# Fitting an antibody Fv to a helical face of Streptomyces profilin

A tyrosine projects from a helix of Streptomyces profilin into the heavy-chain loops of this antibody Fv, while a second tyrosine beside it leans toward the light chain. All structures and binding effects here are computed rather than measured, so they may be mistaken.

Target sequence: MRERWQKFMGQGDDFGDQYQRPGGQWSTKPGDEWQQYMDYYLMGSGAFSSGVILDFEGRTLATSYDIQVTEKEGYLLGALVDEPENLGTRSVRIGGNEYANLGHEVRTLYGSNGFNGFLAAKSRTALVACLYVEGQPRSDASNVLEKFVDFLVKKGL

Starting Fv: VH: EVQLVQSGAEVKKPGASVKVSCKASGYTFTNYVIHWVRQAPGQGLEWIGYITPMEGRTTYRRKFQGRVTMTADTSTSTVYMELSSLRSEDTAVYYCARLYIPLNWDKRDYWGQGTLVTVSS VL: DVQVTQSPSSLSASVGDRVTITCRSSQSHSNPLSETVLSWYLHKPGKAPQLLIYEASNRASGVPDRFSGSGSGTDFTLTISSLQPEDFATYYCQQIYDPTLTFGQGTKVEIK

The predicted pose of the binder on its target:
Amino acid sequence: MRERWQKFMGQGDDFGDQYQRPGGQWSTKPGDEWQQYMDYYLMGSGAFSSGVILDFEGRTLATSYDIQVTEKEGYLLGALVDEPENLGTRSVRIGGNEYANLGHEVRTLYGSNGFNGFLAAKSRTALVACLYVEGQPRSDASNVLEKFVDFLVKKGL
Amino acid sequence: EVQLVQSGAEVKKPGASVKVSCKASGYTFTNYVIHWVRQAPGQGLEWIGYITPMEGRTTYRRKFQGRVTMTADTSTSTVYMELSSLRSEDTAVYYCARLYIPLNWDKRDYWGQGTLVTVSS
Amino acid sequence: DVQVTQSPSSLSASVGDRVTITCRSSQSHSNPLSETVLSWYLHKPGKAPQLLIYEASNRASGVPDRFSGSGSGTDFTLTISSLQPEDFATYYCQQIYDPTLTFGQGTKVEIK
């Protein structure tokens, strides 16, 4: 188990009799909520092979184990989500993987590398980027990401 | 076809440990959460916890904290639940399940066949 | 602890009867992916539990239309409009509280 899992599972901190109090009663100490939402809802959906949640400076709030998105990658991705111009000539790097054939629908940036692809969208405070592979249909992946971002927005995130 | 196949029944003495396996097939093992649920004789269903097989994230019901450990082996598509310091009240049928949660696009859940664990002196 | 309480704990009924089971949560838990995150399960001895209703009111795949669910917030209802012989079982509600979940204590539906 990675050291951050041990930190998340923290000794003595439980959901039990603290359920009714705000501040992570069920799932969380401060900061744990992003990883828990990602692991349980986003990665548990079946639609994606990898995921990451970043702040608007490109710093990691949550990540699956199999990907590391650098601050530079995250910042540039977020900028492109905001201003999706010249997509036909661009590529984007996410976790060291290169994606082209970029497109944009409403709030979601997408691209591909063969049968693999990515989708990225912003909530109020975070950038969510997800990777899908062959066998994970893009239409299902897009629907899941949109619903997850709606979930974050409803939470004020 | 999605299947969860569990290890066989076990008889244990108080104070021992038990490790129940749950082998998944018919889907991409690392893309879904696996839950563990038990039912003691004459009792209702009791959630124990879950594991995210790719990340290894676990969350346990408070009652089981310190006694339960869940692990996943992605090379064999198998989840394990180990319960230690067994007591007679731990006698139950233990289920692994890929439960429906919001965002699951498959509107079904899948359960293992159950594993009877008997704790007796 | 969050409690999920079913009522009644048991009932006796005849084939063809309309049956209503209620589930009350000690707290409202809104999952923004769904306004209500409550499921209903059927469980018979020797078999794994079976999902009947998800997200308060949606029938799971293959579930007959005599099963219906309703409710929101803290109060939820499972209705069986015309009880069939195969419906004599124990019914559980289940609520998700991120990241954990809780089953109700169960309602046993017995033949009168």

H: and L: mark the binder's heavy and light chains, and residues without a prefix belong to the target. Numbering runs sequentially along each chain.

The two tyrosines are Tyr40 and Tyr41. At the start, CDR-H2 covers the neighboring Asp39 and reaches the loop carrying Tyr65. CDR-H3 and CDR-L1 extend to another helix, where Val144, Phe148 and Phe151 lie among lysines. Each design is built on the current lead, initially this Fv, and compared with it.

## 1. H:Thr52Asn

H:Thr52, in CDR-H2, rests against Asp39. With asparagine there, the Fv is predicted to bind far worse, and the change is dropped. The model cannot place this variant reliably, so there are no new contacts to read. Threonine's compact, branched shape may help seat the loop.

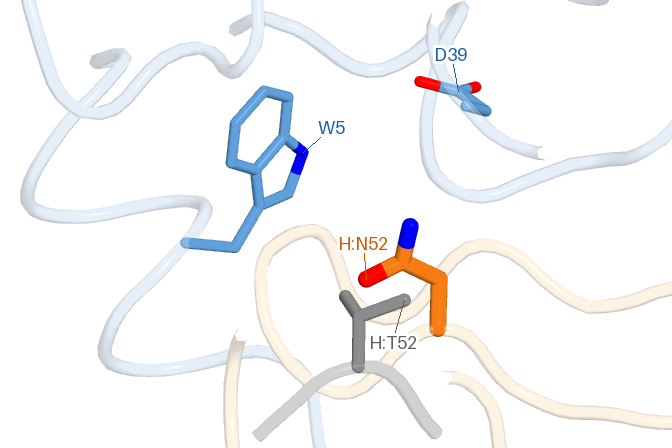
H:Thr52Asn near Trp5 and Asp39, with the old side chain gray, the new one orange and target residues blue. Here and below, any dashes link polar atoms that lie close in one sampled model; some don't hold up in repeat predictions, and the text doesn't count them.

## 2. H:Glu55Ser + H:Ile101Asn + L:Asn31Ser

H:Glu55 in CDR-H2 touches Ser64, Tyr65 and the similarly charged Asp39. H:Ile101 in CDR-H3 lies against Tyr40, and L:Asn31 in CDR-L1 hydrogen-bonds to Tyr41. The calculation favors the combination, which becomes the current lead.

In a shifted pose, H:Ser55 keeps Tyr65, H:Asn101 grazes Tyr40, Tyr41 and Gly44, and L:Ser31 has no lasting partner. Relief of repulsion near Asp39 is a plausible reason, though no single change can be credited.

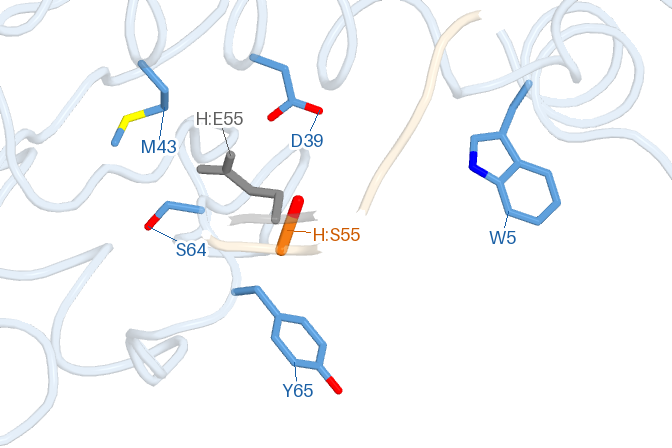
H:Glu55Ser beside Asp39, Ser64 and Tyr65.

## 3. L:Pro32Met

L:Pro32 sets CDR-L1 against Phe151, Lys154 and Lys155, with a backbone hydrogen bond to Lys154. Methionine is predicted to weaken binding, so proline stays. The new side chain reaches Tyr41 and Phe151 but gives up the lysine contacts. Proline's ring probably holds a loop shape that flexible methionine cannot.

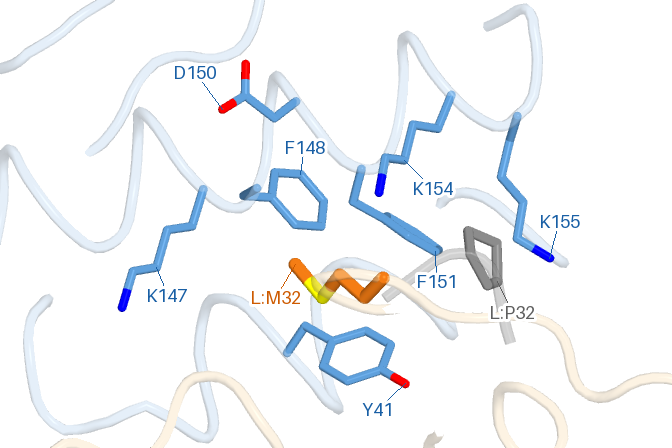
L:Pro32Met among Tyr41, Phe151, Lys154 and Lys155.

## 4. H:Asn104Ser

In the current lead, H:Asn104 of CDR-H3 only brushes Ser45. The serine design is more likely to bind, by the model, and is carried forward. H:Ser104 settles against Ser45, and as the pose adjusts, CDR-L3 gains contact with Phe151 and Gln36. The shorter side chain may fit more easily against the end of the helix.

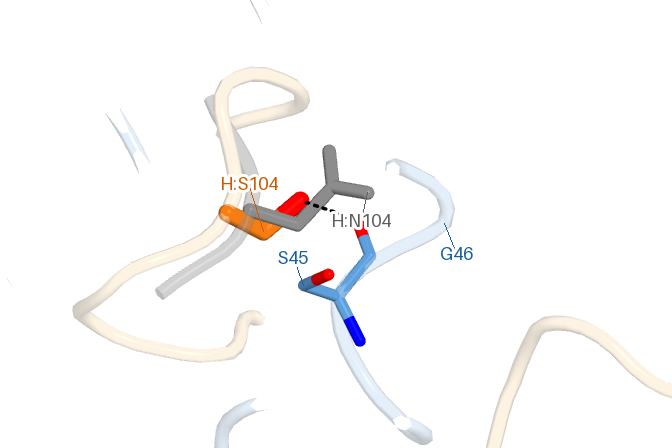
H:Asn104Ser next to Ser45 and Gly46.

## 5. H:Tyr32Gln + H:Arg57Ala + H:Ser104Leu

H:Tyr32 in CDR-H1 covers Ser45 and Gly46, and H:Ser104 also meets Ser45. H:Arg57 in CDR-H2 touches Gln35, forms a salt bridge with Asp39 and hydrogen-bonds to the Thr63 backbone. Predicted binding is about unchanged, and the current lead stands.

H:Gln32 keeps Ser45, H:Leu104 skims it, and H:Ala57 contacts Asp39 without any charge pairing. The Fv shifts, bringing H:Thr28 onto Pro137 and H:Phe29 onto Gly46 and Ala47, which may offset the lost polar bonds.

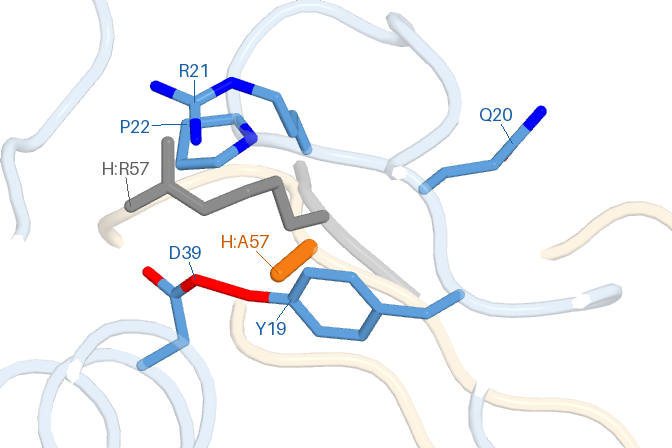
H:Arg57Ala with Arg21 and Asp39, the old binder overlaid on the new pose.

## 6. H:Leu103Ser + L:Ile96Leu + L:Pro99Asn

H:Leu103 in CDR-H3 nestles among Tyr41, Lys147 and Phe148. In CDR-L3, L:Ile96 meets Tyr40, and L:Pro99 meets Gln36 and Tyr40. This design underperforms in silico and is set aside.

H:Ser103 hydrogen-bonds to the Tyr41 backbone but loses Lys147 and Phe148. L:Leu96 spans both tyrosines, while L:Asn99 keeps only Tyr40. Lost hydrophobic contact at H:103 is a likely cost, although the three effects cannot be separated here.

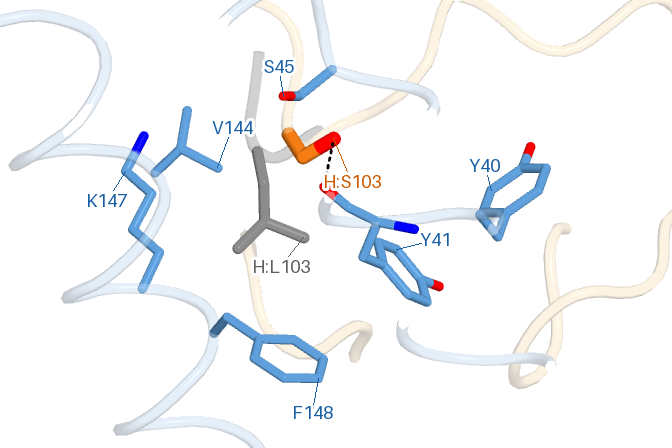
H:Leu103Ser among Tyr41, Val144, Lys147 and Phe148.

## 7. H:Leu103Asn

Now H:Leu103, which links Tyr41 to Lys147 and Phe148, changes alone. The calculation strongly disfavors asparagine, and leucine remains. Like serine, H:Asn103 bonds to the Tyr41 backbone and lets go of the other helix. Since asparagine is close to leucine in size, this patch appears to need nonpolar surface, for which a hydrogen bond is a poor substitute.

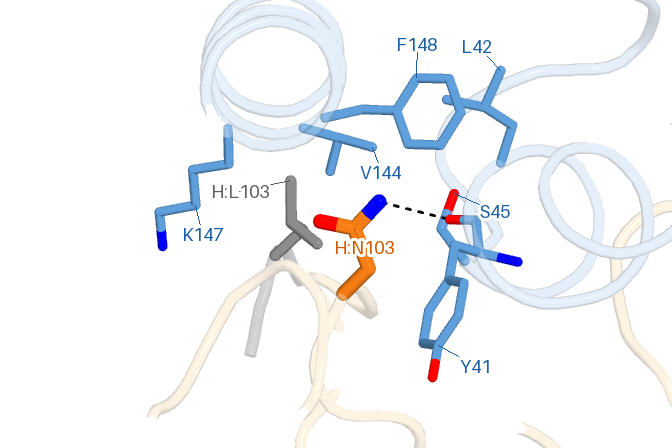
H:Leu103Asn with Tyr41, Lys147 and Phe148.

## 8. H:His35Phe

H:His35 of CDR-H1 is one of the residues surrounding Tyr40. Phenylalanine makes the Fv less likely to bind, by the model, and is not kept. It still touches Tyr40, but H:Val33 and H:Tyr50 no longer do. The larger ring seems to push the tyrosine away from its other partners.

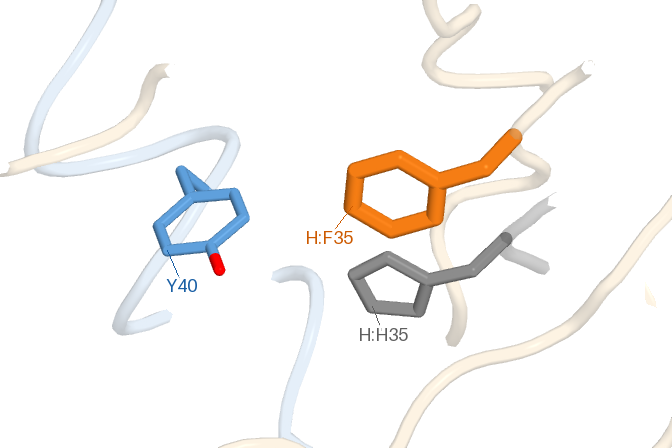
H:His35Phe against Tyr40.

## 9. H:Lys107Asp

H:Lys107 in CDR-H3 sits near Lys147, another positive charge. Reversing the binder's charge is predicted to weaken binding greatly, so the lysine stays. H:Asp107 forms no persistent target contact, and in the altered pose L:Asp98 leaves Tyr41 and Phe151. The contacts do not explain so large a penalty; perhaps the lysine supports the loop's conformation.

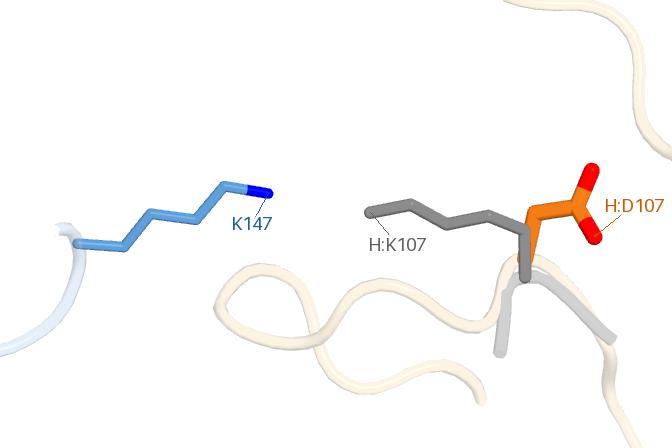
H:Lys107Asp near Lys147.

## 10. L:Ser31Tyr + L:Leu33Tyr + L:Ile96Tyr

In CDR-L1, L:Ser31 lies at the fringe of Phe151 and Lys155, and L:Leu33 leans on Tyr41. L:Ile96 touches Tyr40. The triple change is predicted to bind far worse and is discarded.

L:Tyr31 hardly reaches Lys155, L:Tyr33 trades Tyr41 for Phe151, and L:Tyr96 contacts Tyr40 and Tyr41. L:Asp98 loses its hold on Tyr41, Phe151 and Lys155. Together the rings probably add more bulk than this region accommodates.

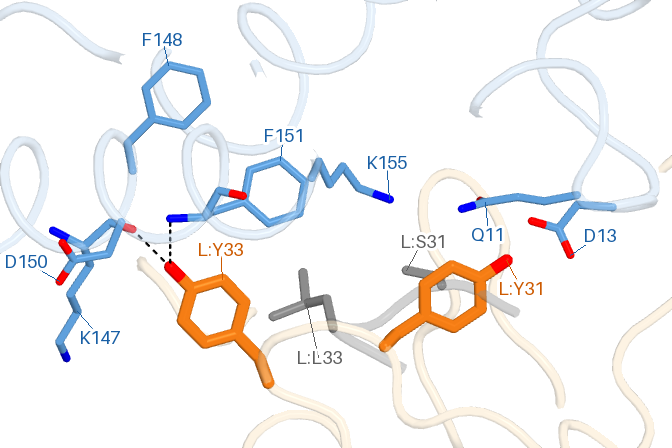
L:Leu33Tyr and L:Ser31Tyr near Lys147, Phe151 and Lys155.

## 11. L:Ile96Leu

L:Ile96, still against Tyr40, now takes the leucine of design 6 on its own. The result outperforms the current lead in silico and replaces it.

L:Leu96 contacts both Tyr40 and Tyr41. In the adjusted pose, H:His35 gains a hydrogen bond to Tyr40 and H:Asn101 one to the Tyr41 backbone, although L:Asp98 releases Tyr41 and Phe151. Moving the side chain's branch outward seems to seat the tyrosine pair better. Design 6 therefore probably suffered from its other changes.

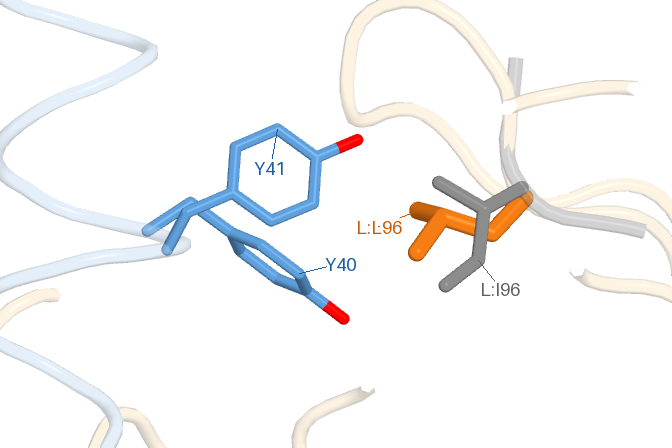
L:Ile96Leu beside Tyr40 and Tyr41.

## 12. H:Met54Val

H:Met54 in CDR-H2 makes glancing contact with Ser49, Tyr65 and Asp66. The valine design is about as likely to bind, by the model, so methionine is retained. H:Val54 rests on Met43, and small gains elsewhere come with the loss of H:Thr59's hydrogen bond to Gln36. These differences may simply cancel.

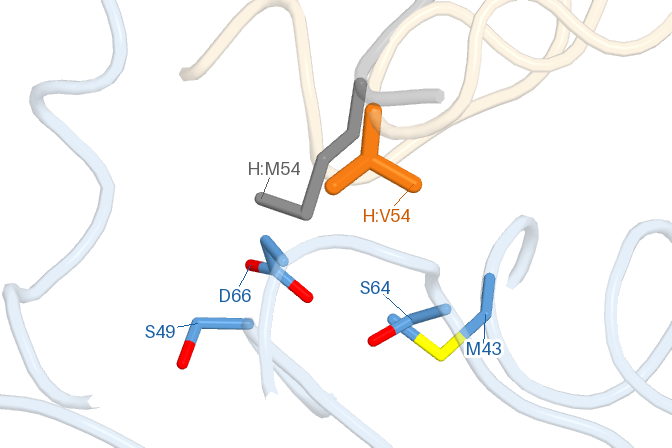
H:Met54Val with Met43, Ser49 and Asp66, the old binder overlaid on the new pose.

## 13. L:Asp98Lys

L:Asp98 in CDR-L3 forms a salt bridge with Lys155. Lysine is disfavored by the calculation and goes no further. It pairs with Asp13 instead and lies against Phe15. The replacement bridge is apparently worth less than the original, perhaps because an acid better suits the nearby lysine-rich helix.

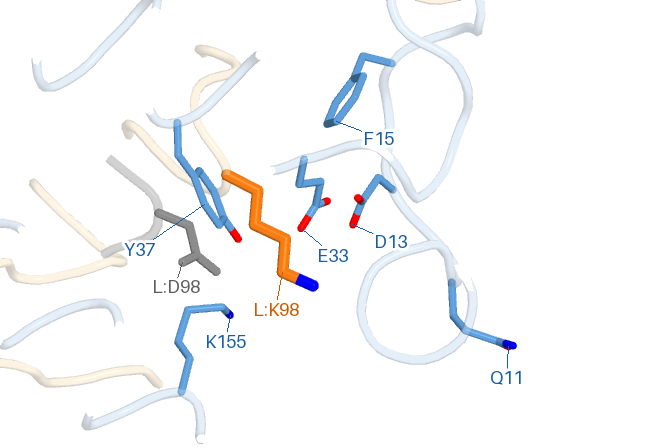
L:Asp98Lys with Asp13, Phe15 and Lys155.

## 14. H:Ser55Met

H:Ser55 touches Tyr65. Methionine leaves predicted binding essentially level, and serine stays. H:Met55 keeps Tyr65 and extends to Trp5 without evident benefit. That a small and a long neutral residue fare alike suggests that any drawback of the original glutamate lies in its charge more than its length.

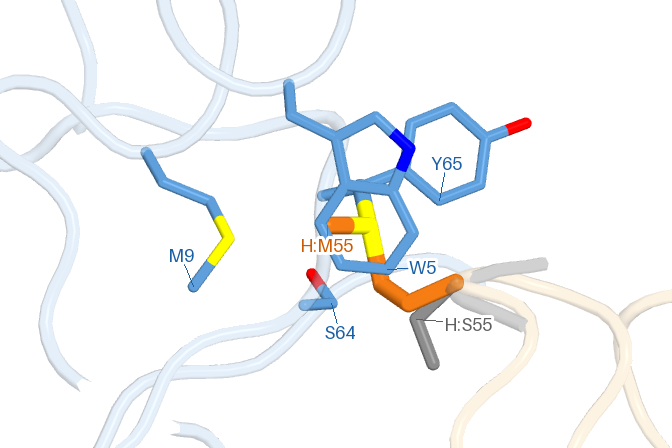
H:Ser55Met with Trp5 and Tyr65, the old binder overlaid on the new pose.

## 15. L:Leu96Glu

L:Leu96 lies across Tyr40 and Tyr41. With glutamate the Fv is predicted to bind worse, so leucine is kept. L:Glu96 hydrogen-bonds to Tyr41 but abandons Tyr40, and H:Asn101 loses its bond to the Tyr41 backbone. Stripping water from a carboxylate beside these rings probably costs more than the new bond returns.

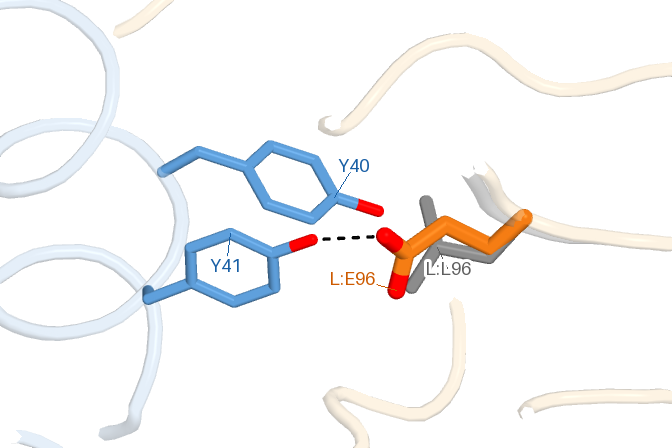
L:Leu96Glu with Tyr40 and Tyr41, the old binder overlaid on the new pose.

## 16. H:Tyr50Asn

H:Tyr50 in CDR-H2 presses against Tyr40. Asparagine underperforms by a wide margin in silico and is rejected. No dependable arrangement of the complex emerges, so the reason is uncertain. A small amide presumably cannot replace the broad aromatic wall beside Tyr40.

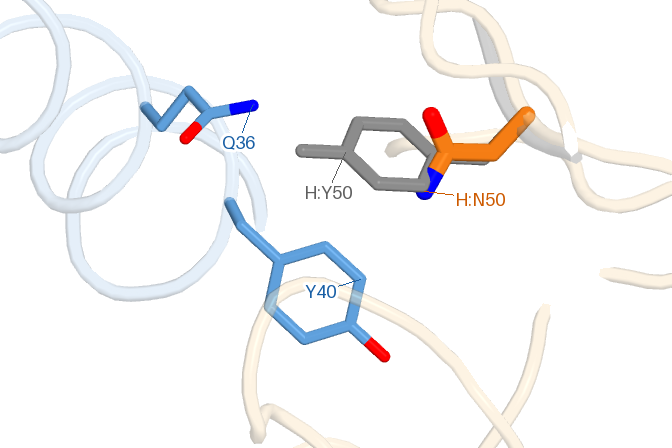
H:Tyr50Asn with Gln36 and Tyr40, the variant overlaid on the earlier design's pose.

## 17. H:Ser104Gln

H:Ser104 now both touches Ser45 and hydrogen-bonds to its backbone. Glutamine is predicted to weaken binding, leaving the current lead in place. H:Gln104 merely skims Gly44 and Ser45, while H:Asn101 loses Ser45 and its Tyr41 backbone bond. As with asparagine, the amide seems to fit less snugly than serine. Size alone may not decide it, since leucine is tolerated alongside the other changes of design 5.

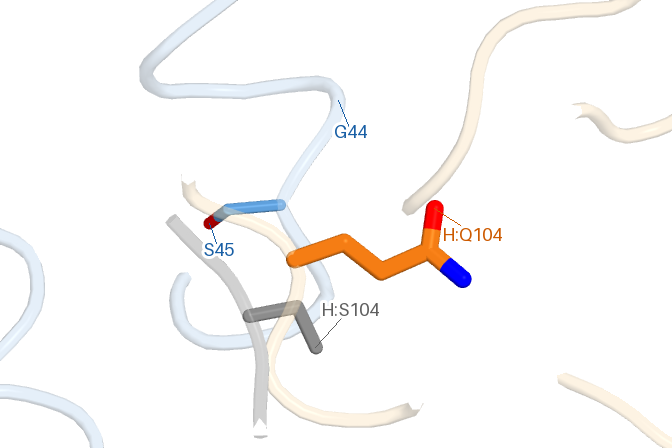
H:Ser104Gln with Gly44 and Ser45, the old binder overlaid on the new pose.

## The final design

Design 11 is the best of the series and is predicted to bind far better than the start, with a confidently modelled interface. It carries H:Glu55Ser + H:Ile101Asn + H:Asn104Ser + L:Asn31Ser + L:Ile96Leu.

Final Fv: VH: EVQLVQSGAEVKKPGASVKVSCKASGYTFTNYVIHWVRQAPGQGLEWIGYITPMSGRTTYRRKFQGRVTMTADTSTSTVYMELSSLRSEDTAVYYCARLYNPLSWDKRDYWGQGTLVTVSS VL: DVQVTQSPSSLSASVGDRVTITCRSSQSHSSPLSETVLSWYLHKPGKAPQLLIYEASNRASGVPDRFSGSGSGTDFTLTISSLQPEDFATYYCQQLYDPTLTFGQGTKVEIK

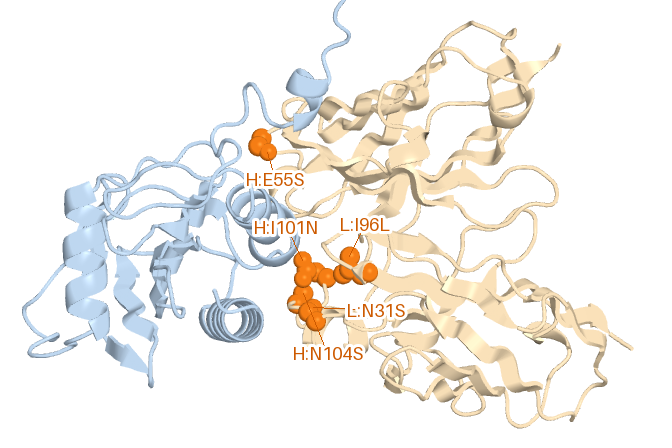
The whole final complex, with the target pale blue, the binder pale orange and side chains that differ from the start as orange spheres.

## What this target wants from a binder

The predictions favor a close enclosure of Tyr40 and Tyr41: an aromatic wall at H:50, histidine at H:35 and leucine at L:96. They also favor a hydrophobic side chain at H:103, where leucine joins Tyr41 to Val144, Lys147 and Phe148.

Around that core, the model prefers threonine at H:52 beside Asp39, serine at H:104 against Ser45, proline at L:32 and an acid at L:98 facing Lys155. A neutral residue at H:55 and a backbone-binding asparagine at H:101 belong to the favored design, though neither is tested alone against the starting residue. H:54 and H:55 allow some variety.

The calculations argue against polar replacements for the core leucines, even those that add a hydrogen bond, and against crowding the tyrosine pair with larger rings. They also favor lysine over aspartate at H:107 despite the nearby Lys147, so a close like charge is not by itself a reason to reverse it.